Student: The target is the mycobacterial lipoprotein LpqH: MVCSTNEGRFSIAVGDMLTGVIVGLEPDASAVHSAGLGTVDGVVLSFTEGAPGNNATATKTGNSYKISGTATGVDNAGQQVSKTFEVDATCP

The starting binder is a nanobody: QVQLQESGGGLVQAGGSLRLSCVASGRGARMDFTVWFRQAPGKERKFVAAIDDRATSYAESVKGRFTISRDNAKNTVHLQMNSLKPEDTAVYYCHSWDYYNVGDYWGKGTQVTVSS

Predicted structure:
């Protein structure tokens, strides 16, 4: 996993380049702004702050983050689906 | 410095078509996973369409009328918008995740206005 600041924006990536989850959040874990889950079980899922049905929170203990929330996508039938996600990461 | 730029918006008559583009302009930037949203004045941001290496998806209100596609060689995502309706009027934003540089990017938005 990778913790990175890019263009002044803090991100945590877990997993590999084909199946990874990228979370954008405040370094102090006060807010989660985005999460890209990609395709999960045939549905492209994301969390975007401010989108209906999307929520996420994070806590930070030392350099460790626990991030959890609900991402959404739309299936082949055009129906919105929701899926919970959880990311645990330790930044150096 | 990585930036997303939307283009292709404008004023169009109902029933018309527009093709939006979202381009990552920074060196080495990737658009591995991209979502289009739209936001009308005073309304919530709404999902329109998404694409990654494995799937595409569309909001019910645009399915059959809009097509999302990706040109990896040009690092560009397109939204072809056909059979436009006045209710499609909004600022359209792209949001993309870059697994290589570990981050995500928003564009500044492009206005689409559909008159009756």
């Amino acid at each position: 996993m990778v913790c990175s600041t890019n263009e002044g924006r803090f991100s945590i990536a877990v997993g590999d380049m084909l199946t990874g989850v990228i979370v954008g959040l405040e370094p102090d874990a006060s807010a989660v702004h985005s999460a890209g889950l990609g395709t999960v079980d045939g549905v492209v899922l994301s969390f975007t702050e401010g989108a209906p049905g999307n929520n996420a929170t994070a806590t930070k203990t030392g350099n460790s983050y626990k991030i959890s929330g609900t991402a959404t996508g739309v299936d082949n039938a055009g129906q919105q689906v929701s899926k919970t996600f959880e990311v645990d990461a330790t930044c150096p | 410095q990585v930036q997303l730029q939307e283009s292709g918006g404008g004023l169009v008559q109902a029933g018309g078509s527009l093709r939006l583009s979202c381009v990552a302009s920074g060196r080495g930037a990737r658009m591995d996973f991209t979502v289009w949203f739209r936001q009308a004045p005073g309304k919530e941001r709404k999902f329109v369409a998404a694409i990654d290496d494995r799937a595409t998806s569309y909001a019910e209100s645009v399915k059959g009328r809009f097509t999302i596609s990706r040109d990896n060689a040009k690092n560009t995502v397109h939204l072809q918008m056909n059979s436009l309706k006045p209710e499609d009027t909004a600022v359209y934003y792209c949001h993309s995740w870059d697994y290589y540089n570990v981050g995500d990017y928003w564009g500044k938005g492009t206005q689409v206005t559909v008159s009756s």

How does it sit on the target?

Tutor: All structures and binding outcomes here are computed, not measured. Numbering runs sequentially along each chain, without an antibody scheme.

The nanobody lies mostly against the target's strands. In CDR1, F33 covers target G36, G38 and V44 to S46. In CDR2, D52 hydrogen-bonds to target T39, which binder R54 also touches. In CDR3, W97 and Y99 meet target I22, V102 rests on target V2, S4 and A13, and D104 forms a salt bridge with target R9. This design is our first parent, replaced only when a variant improves on it.

Student: Would F33H+A50F+S57N be worth keeping?

Tutor: No, predicted binding declines sharply, and no reliable pose emerges. The parent's F33 and A50 both touch target V44, while its S57 touches target V74. A polar histidine and a bulky phenylalanine may fit poorly around V44, but that is inference.

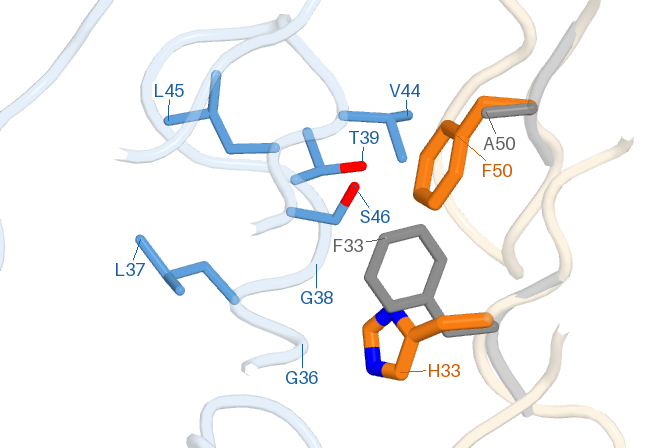
F33H and A50F, overlaid on the parent's pose near target G36, G38 and V44, with old side chains gray, new ones orange and target residues blue. In every panel, a dashed line is a polar contact in that particular model; the text follows the consensus of the predictions, so the two can differ.

Student: How does Y99F+Y100I compare with the parent?

Tutor: It matches the parent closely in predicted affinity. In CDR3, F99 keeps target I22 and adds M17 and G20, while position 100 makes no lasting contact either way. The tyrosine hydroxyls seem dispensable, and the parent stays.

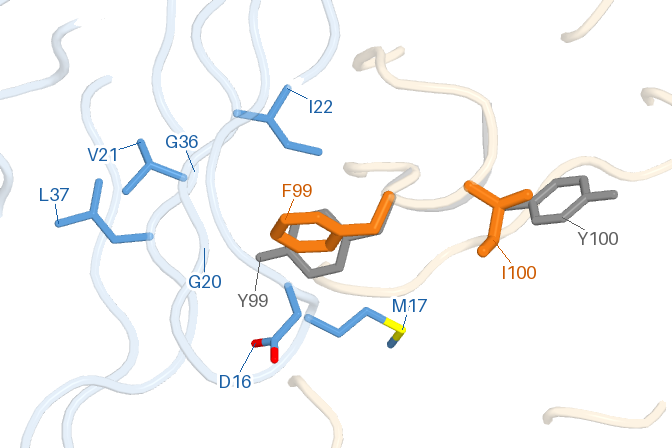
Y99F and Y100I, with target M17, G20 and I22.

Student: What's the verdict on A50T+Y100H?

Tutor: Neutral: modelled binding is about the same, so neither is kept. In CDR2, T50 rests on target V44 as alanine did, and binder H100 only grazes target M17. Framework E60 gains hydrogen bonds and F37 loses target T48, with no net benefit.

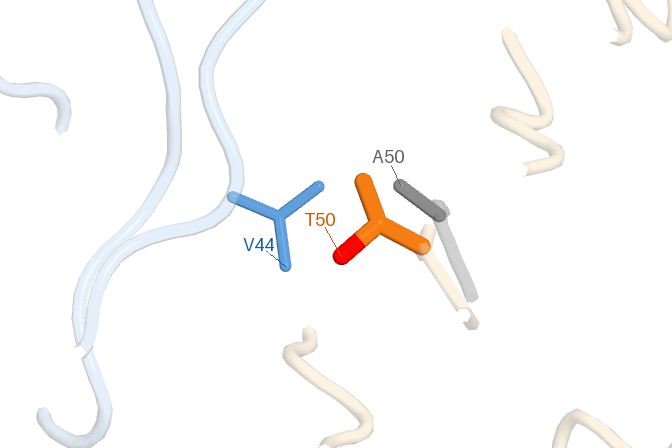
A50T beside target V44.

Student: Would S57D+W97Y+Y99W be worth adopting?

Tutor: Yes, predicted binding improves greatly, making this the parent. Binder Y97 keeps much of tryptophan's packing and adds hydrogen bonds to the backbone of target A35 and G36. W99 spreads beyond target I22 to A13, G15, D16, M17, G20 and V21, where glycines plausibly leave room for a broad ring. Binder D57 adds a bond to target V44's backbone. The credit cannot be divided from this variant alone.

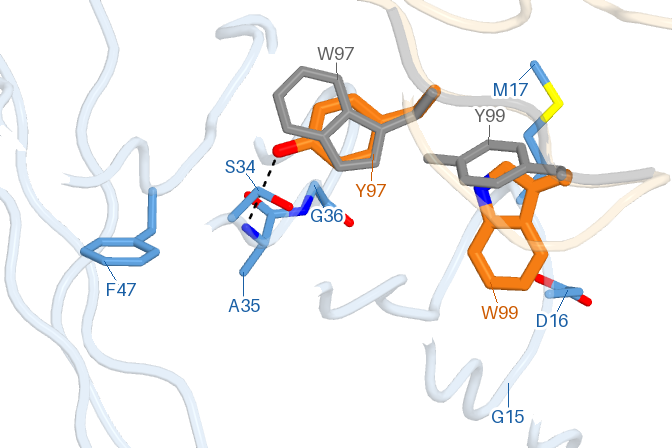
W97Y and Y99W, with target G15, M17, A35 and G36.

Student: How does R54G+D104E measure up?

Tutor: It falls short of the parent in predicted affinity. Glycine gives up R54's packing against target L18 and T39. Binder E104 still bonds to target S34 and reaches G24, but loses a backbone hydrogen bond with target R9. Either loss could matter.

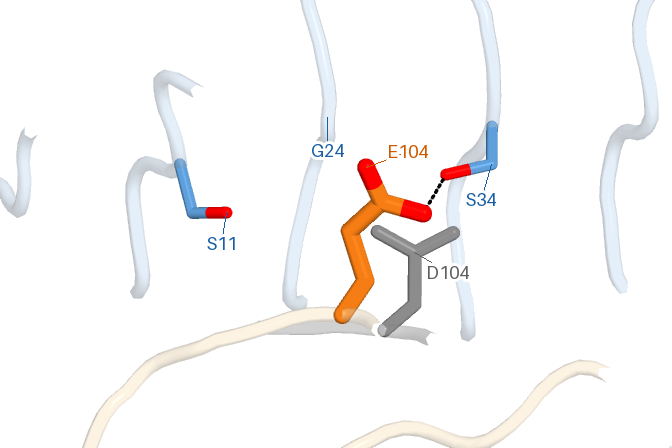
D104E, with target S11, G24 and S34.

Student: And the verdict on D32G+F33W+A55I?

Tutor: Unfavourable, with much weaker predicted binding. In CDR1, G32 loses target M17, and W33 shifts from target V44, L45 and S46 toward I22 and L37. Tryptophan may be too large for the original spot. Closer packing by CDR2's I55 on target T39, G42 and V44 does not rescue the variant.

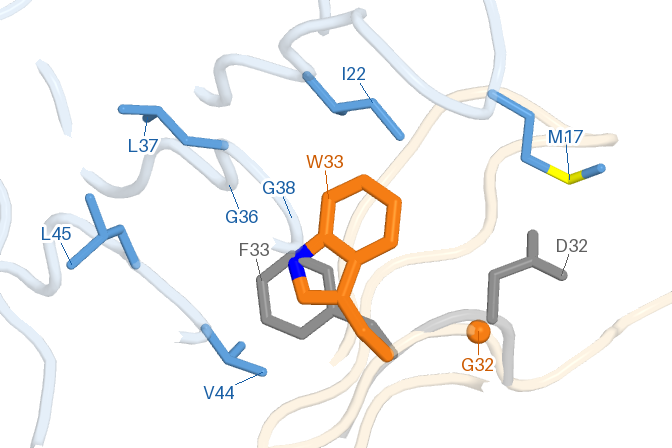
F33W and D32G, with target M17, I22, G36 and V44.

Student: If F33R+D52Y were adopted, would it help?

Tutor: No, computed binding declines steeply, and the binder cannot be placed with confidence. Arginine would bring charge onto the largely nonpolar patch under F33, and tyrosine removes the carboxylate that bonds to target T39. Both are plausible causes.

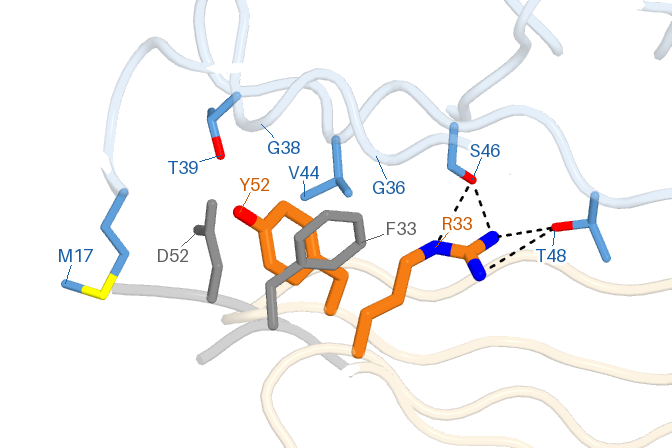
F33R and D52Y, with target G36, T39 and V44.

Student: Where does H95A+Y97W+N101Y stand against the parent?

Tutor: Far below it in predicted affinity, with no dependable pose. Among these CDR3 residues, H95 and N101 only brush the target, whereas Y97 bonds to its backbone. Losing those bonds may hurt, but the starting design docks with W97, so the other substitutions may contribute.

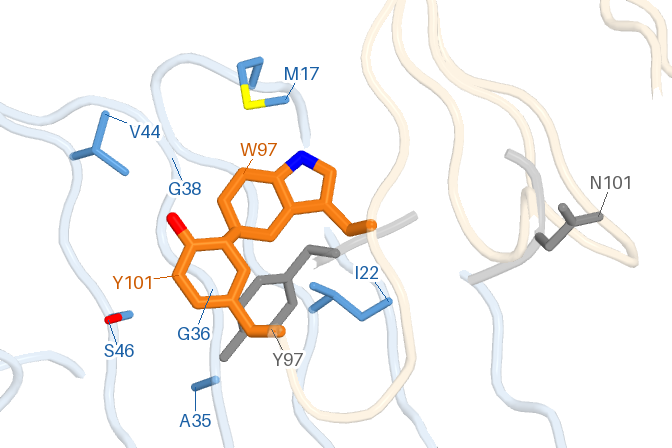
Y97W and N101Y, with target I22, A35 and G36.

Student: What's the verdict on R54T+D98I+V102A?

Tutor: Unfavourable: modelled binding is far weaker. Binder A102 loses packing on target S4 and A13, despite a new backbone hydrogen bond with S4. T54 trades arginine's packing for a hydrogen bond to target T39, and CDR3 position 98 hardly reaches target I22 either way. The shorter side chains at 54 and 102 may cover too little surface.

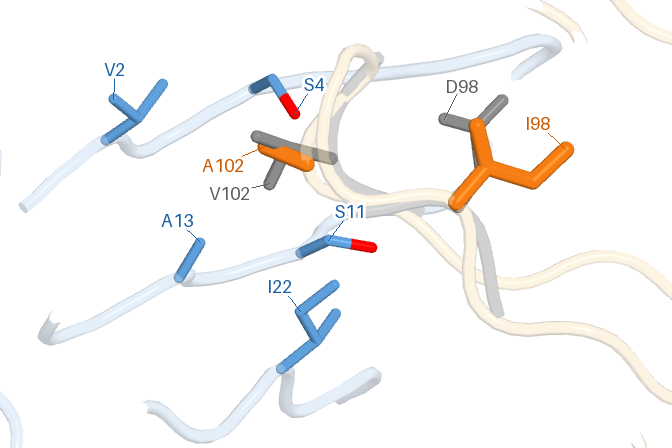
V102A and D98I, with target V2, S4, A13 and I22.

Student: Is A55S+Y58N+Y97F worth keeping?

Tutor: No, predicted binding declines. Binder F97 packs like tyrosine but, lacking the hydroxyl, loses the bonds to target A35 and G36, a likely cost. In CDR2, S55 gains a bond to target G42's backbone and N58 stays peripheral, so the hydroxyl's effect is not isolated.

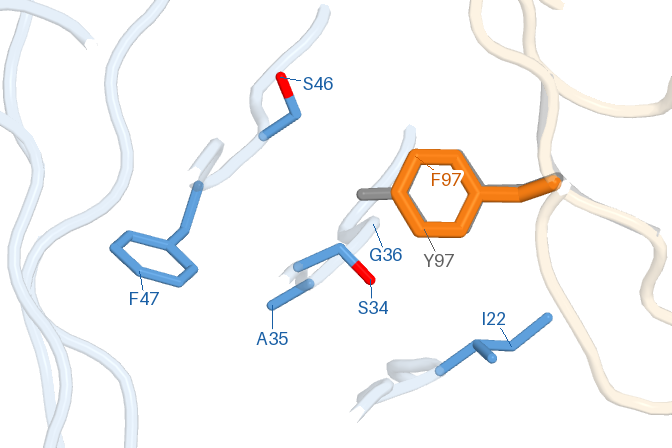
Y97F, with target I22, S34, A35 and G36.

Student: How does D32Q+W99F+G103I compare?

Tutor: It trails the parent in computed affinity. The smaller F99 no longer reaches target A13, G15 or D16, and binder Y97 loses its bond to target G36. Those losses probably outweigh the new contact between CDR3's I103 and target N6. Binder Q32 keeps target M17.

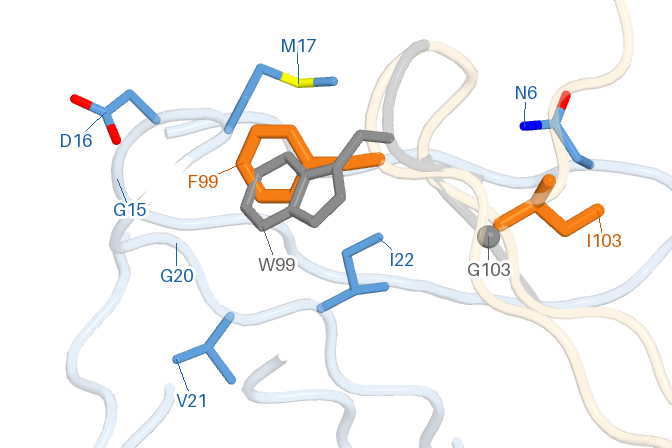
W99F and G103I, with target N6, G15, D16 and M17.

Student: Your verdict on G28D+R54G+V102L?

Tutor: Unfavourable, with far weaker binding expected. CDR1 position 28 stays off the target, G54 again gives up target L18 and T39, and L102 loses target S4. Branched close to the backbone, valine may suit this strand surface better than leucine, though the missing arginine clouds that reading.

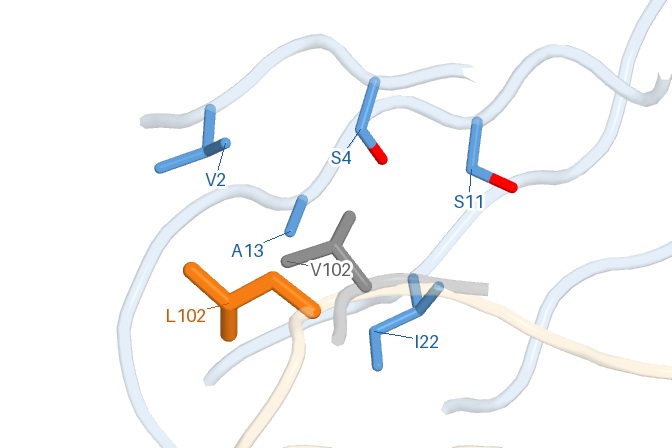
V102L, with target V2, S4 and A13.

Student: Would A59M+W99Q be worth adopting?

Tutor: No, predicted binding drops heavily, leaving no trustworthy pose. In CDR2, A59 only skims target V74, while CDR3's W99 covers a wide patch around target M17. A flexible, polar glutamine probably cannot replace that ring.

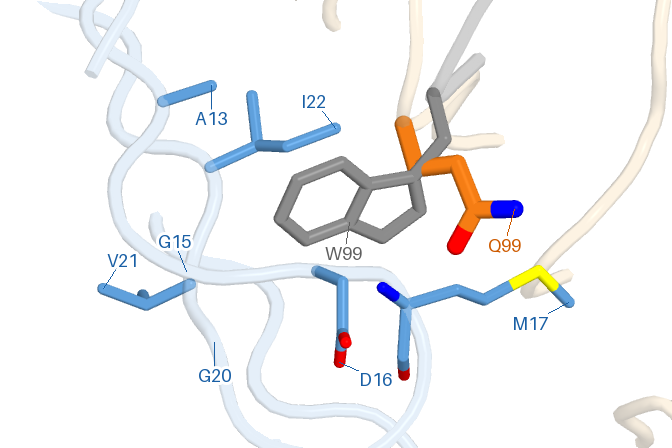
W99Q, overlaid on the parent's pose near target A13, M17 and I22.

Student: How does D57S+Y105R fare against the parent?

Tutor: It outperforms it in predicted affinity and becomes the parent. The restored S57 packs against target V44 and bonds to the backbone of V74, roughly reversing aspartate's arrangement. In CDR3, where Y105 had no stable contact, R105 forms a salt bridge with target E7, although it lies near the positive target R9. Either substitution could supply the gain.

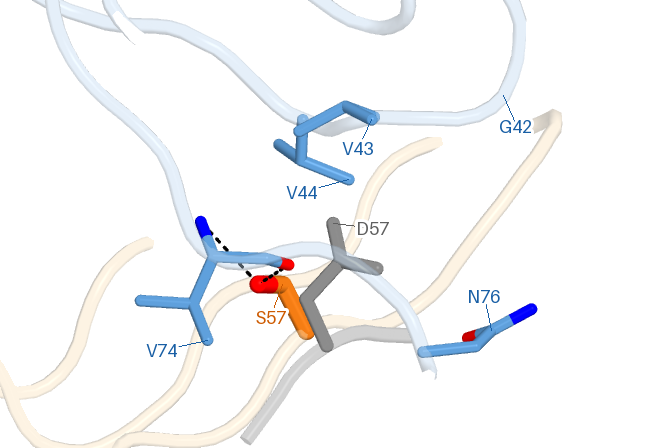
D57S, with target V43, V44 and V74.

Student: What's the verdict on H95Q+W99Y?

Tutor: Unfavourable: computed binding is much weaker. Binder Q95 gains a hydrogen bond to target T48, and Y99 one to target G20's backbone, but the ring's packing shrinks to target M17 and I22. The new bonds apparently cannot make up for tryptophan's coverage.

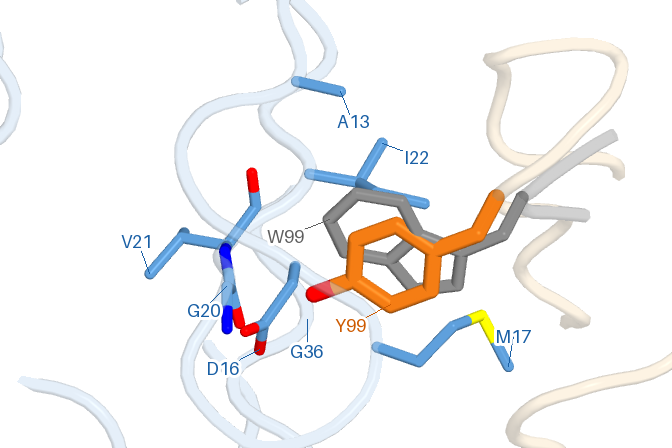
W99Y, with target A13, M17, G20 and I22.

Student: Would F33L+D104E be worth keeping?

Tutor: Yes, predicted binding improves, and both are kept. Binder L33 holds target G36, G38 and V44 while releasing L45 and S46. E104 loses the bond to target S34, but keeps the backbone bond with target R9, adds a salt bridge to it and touches G24. Glutamate's reach may help, though it formed no such bridge alongside R54G, so context seems to matter.

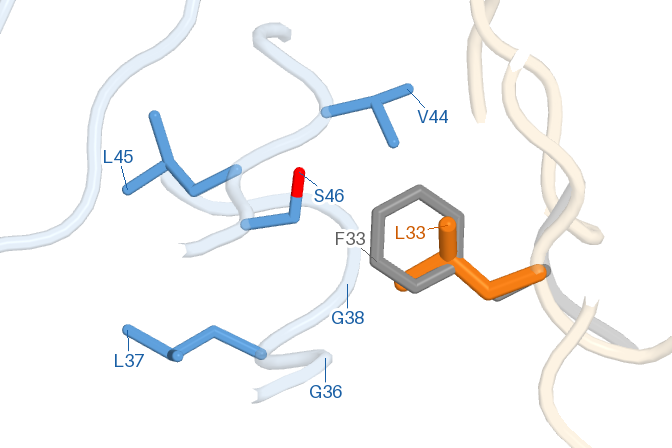
F33L, with target G36, G38 and V44.

Student: Which design is best overall?

Tutor: The one carrying F33L+W97Y+Y99W+D104E+Y105R, which has a confidently modelled interface and is predicted to bind far better than the start: QVQLQESGGGLVQAGGSLRLSCVASGRGARMDLTVWFRQAPGKERKFVAAIDDRATSYAESVKGRFTISRDNAKNTVHLQMNSLKPEDTAVYYCHSYDWYNVGERWGKGTQVTVSS

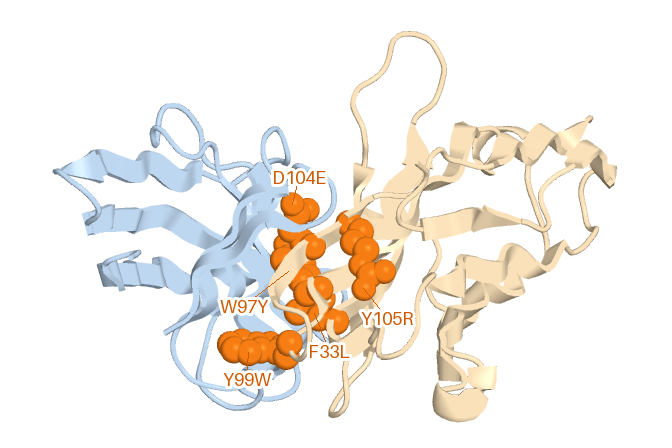
The final complex, with the target pale blue, the binder pale orange and side chains that differ from the start as orange spheres.

Student: What does this target want from a binder?

Tutor: The predictions favour a CDR3 with a broad tryptophan at 99 over the target's G15 to G20 loop, a tyrosine at 97 bonding to the backbone of target A35 and G36, and a compact valine at 102. An acidic residue at 104 suits target R9. Arginine at 105 may help, though its salt bridge is not among the final design's main contacts.

Elsewhere, they favour a medium-sized nonpolar residue at binder position 33, D52 and R54 against target T39, and a small hydrogen-bonding serine at 57. They argue against shrinking 99, removing the hydroxyl at 97, shortening 54, resizing 102, or putting a polar, charged or oversized side chain at 33. Since every variant combines substitutions, each of these preferences remains an inference.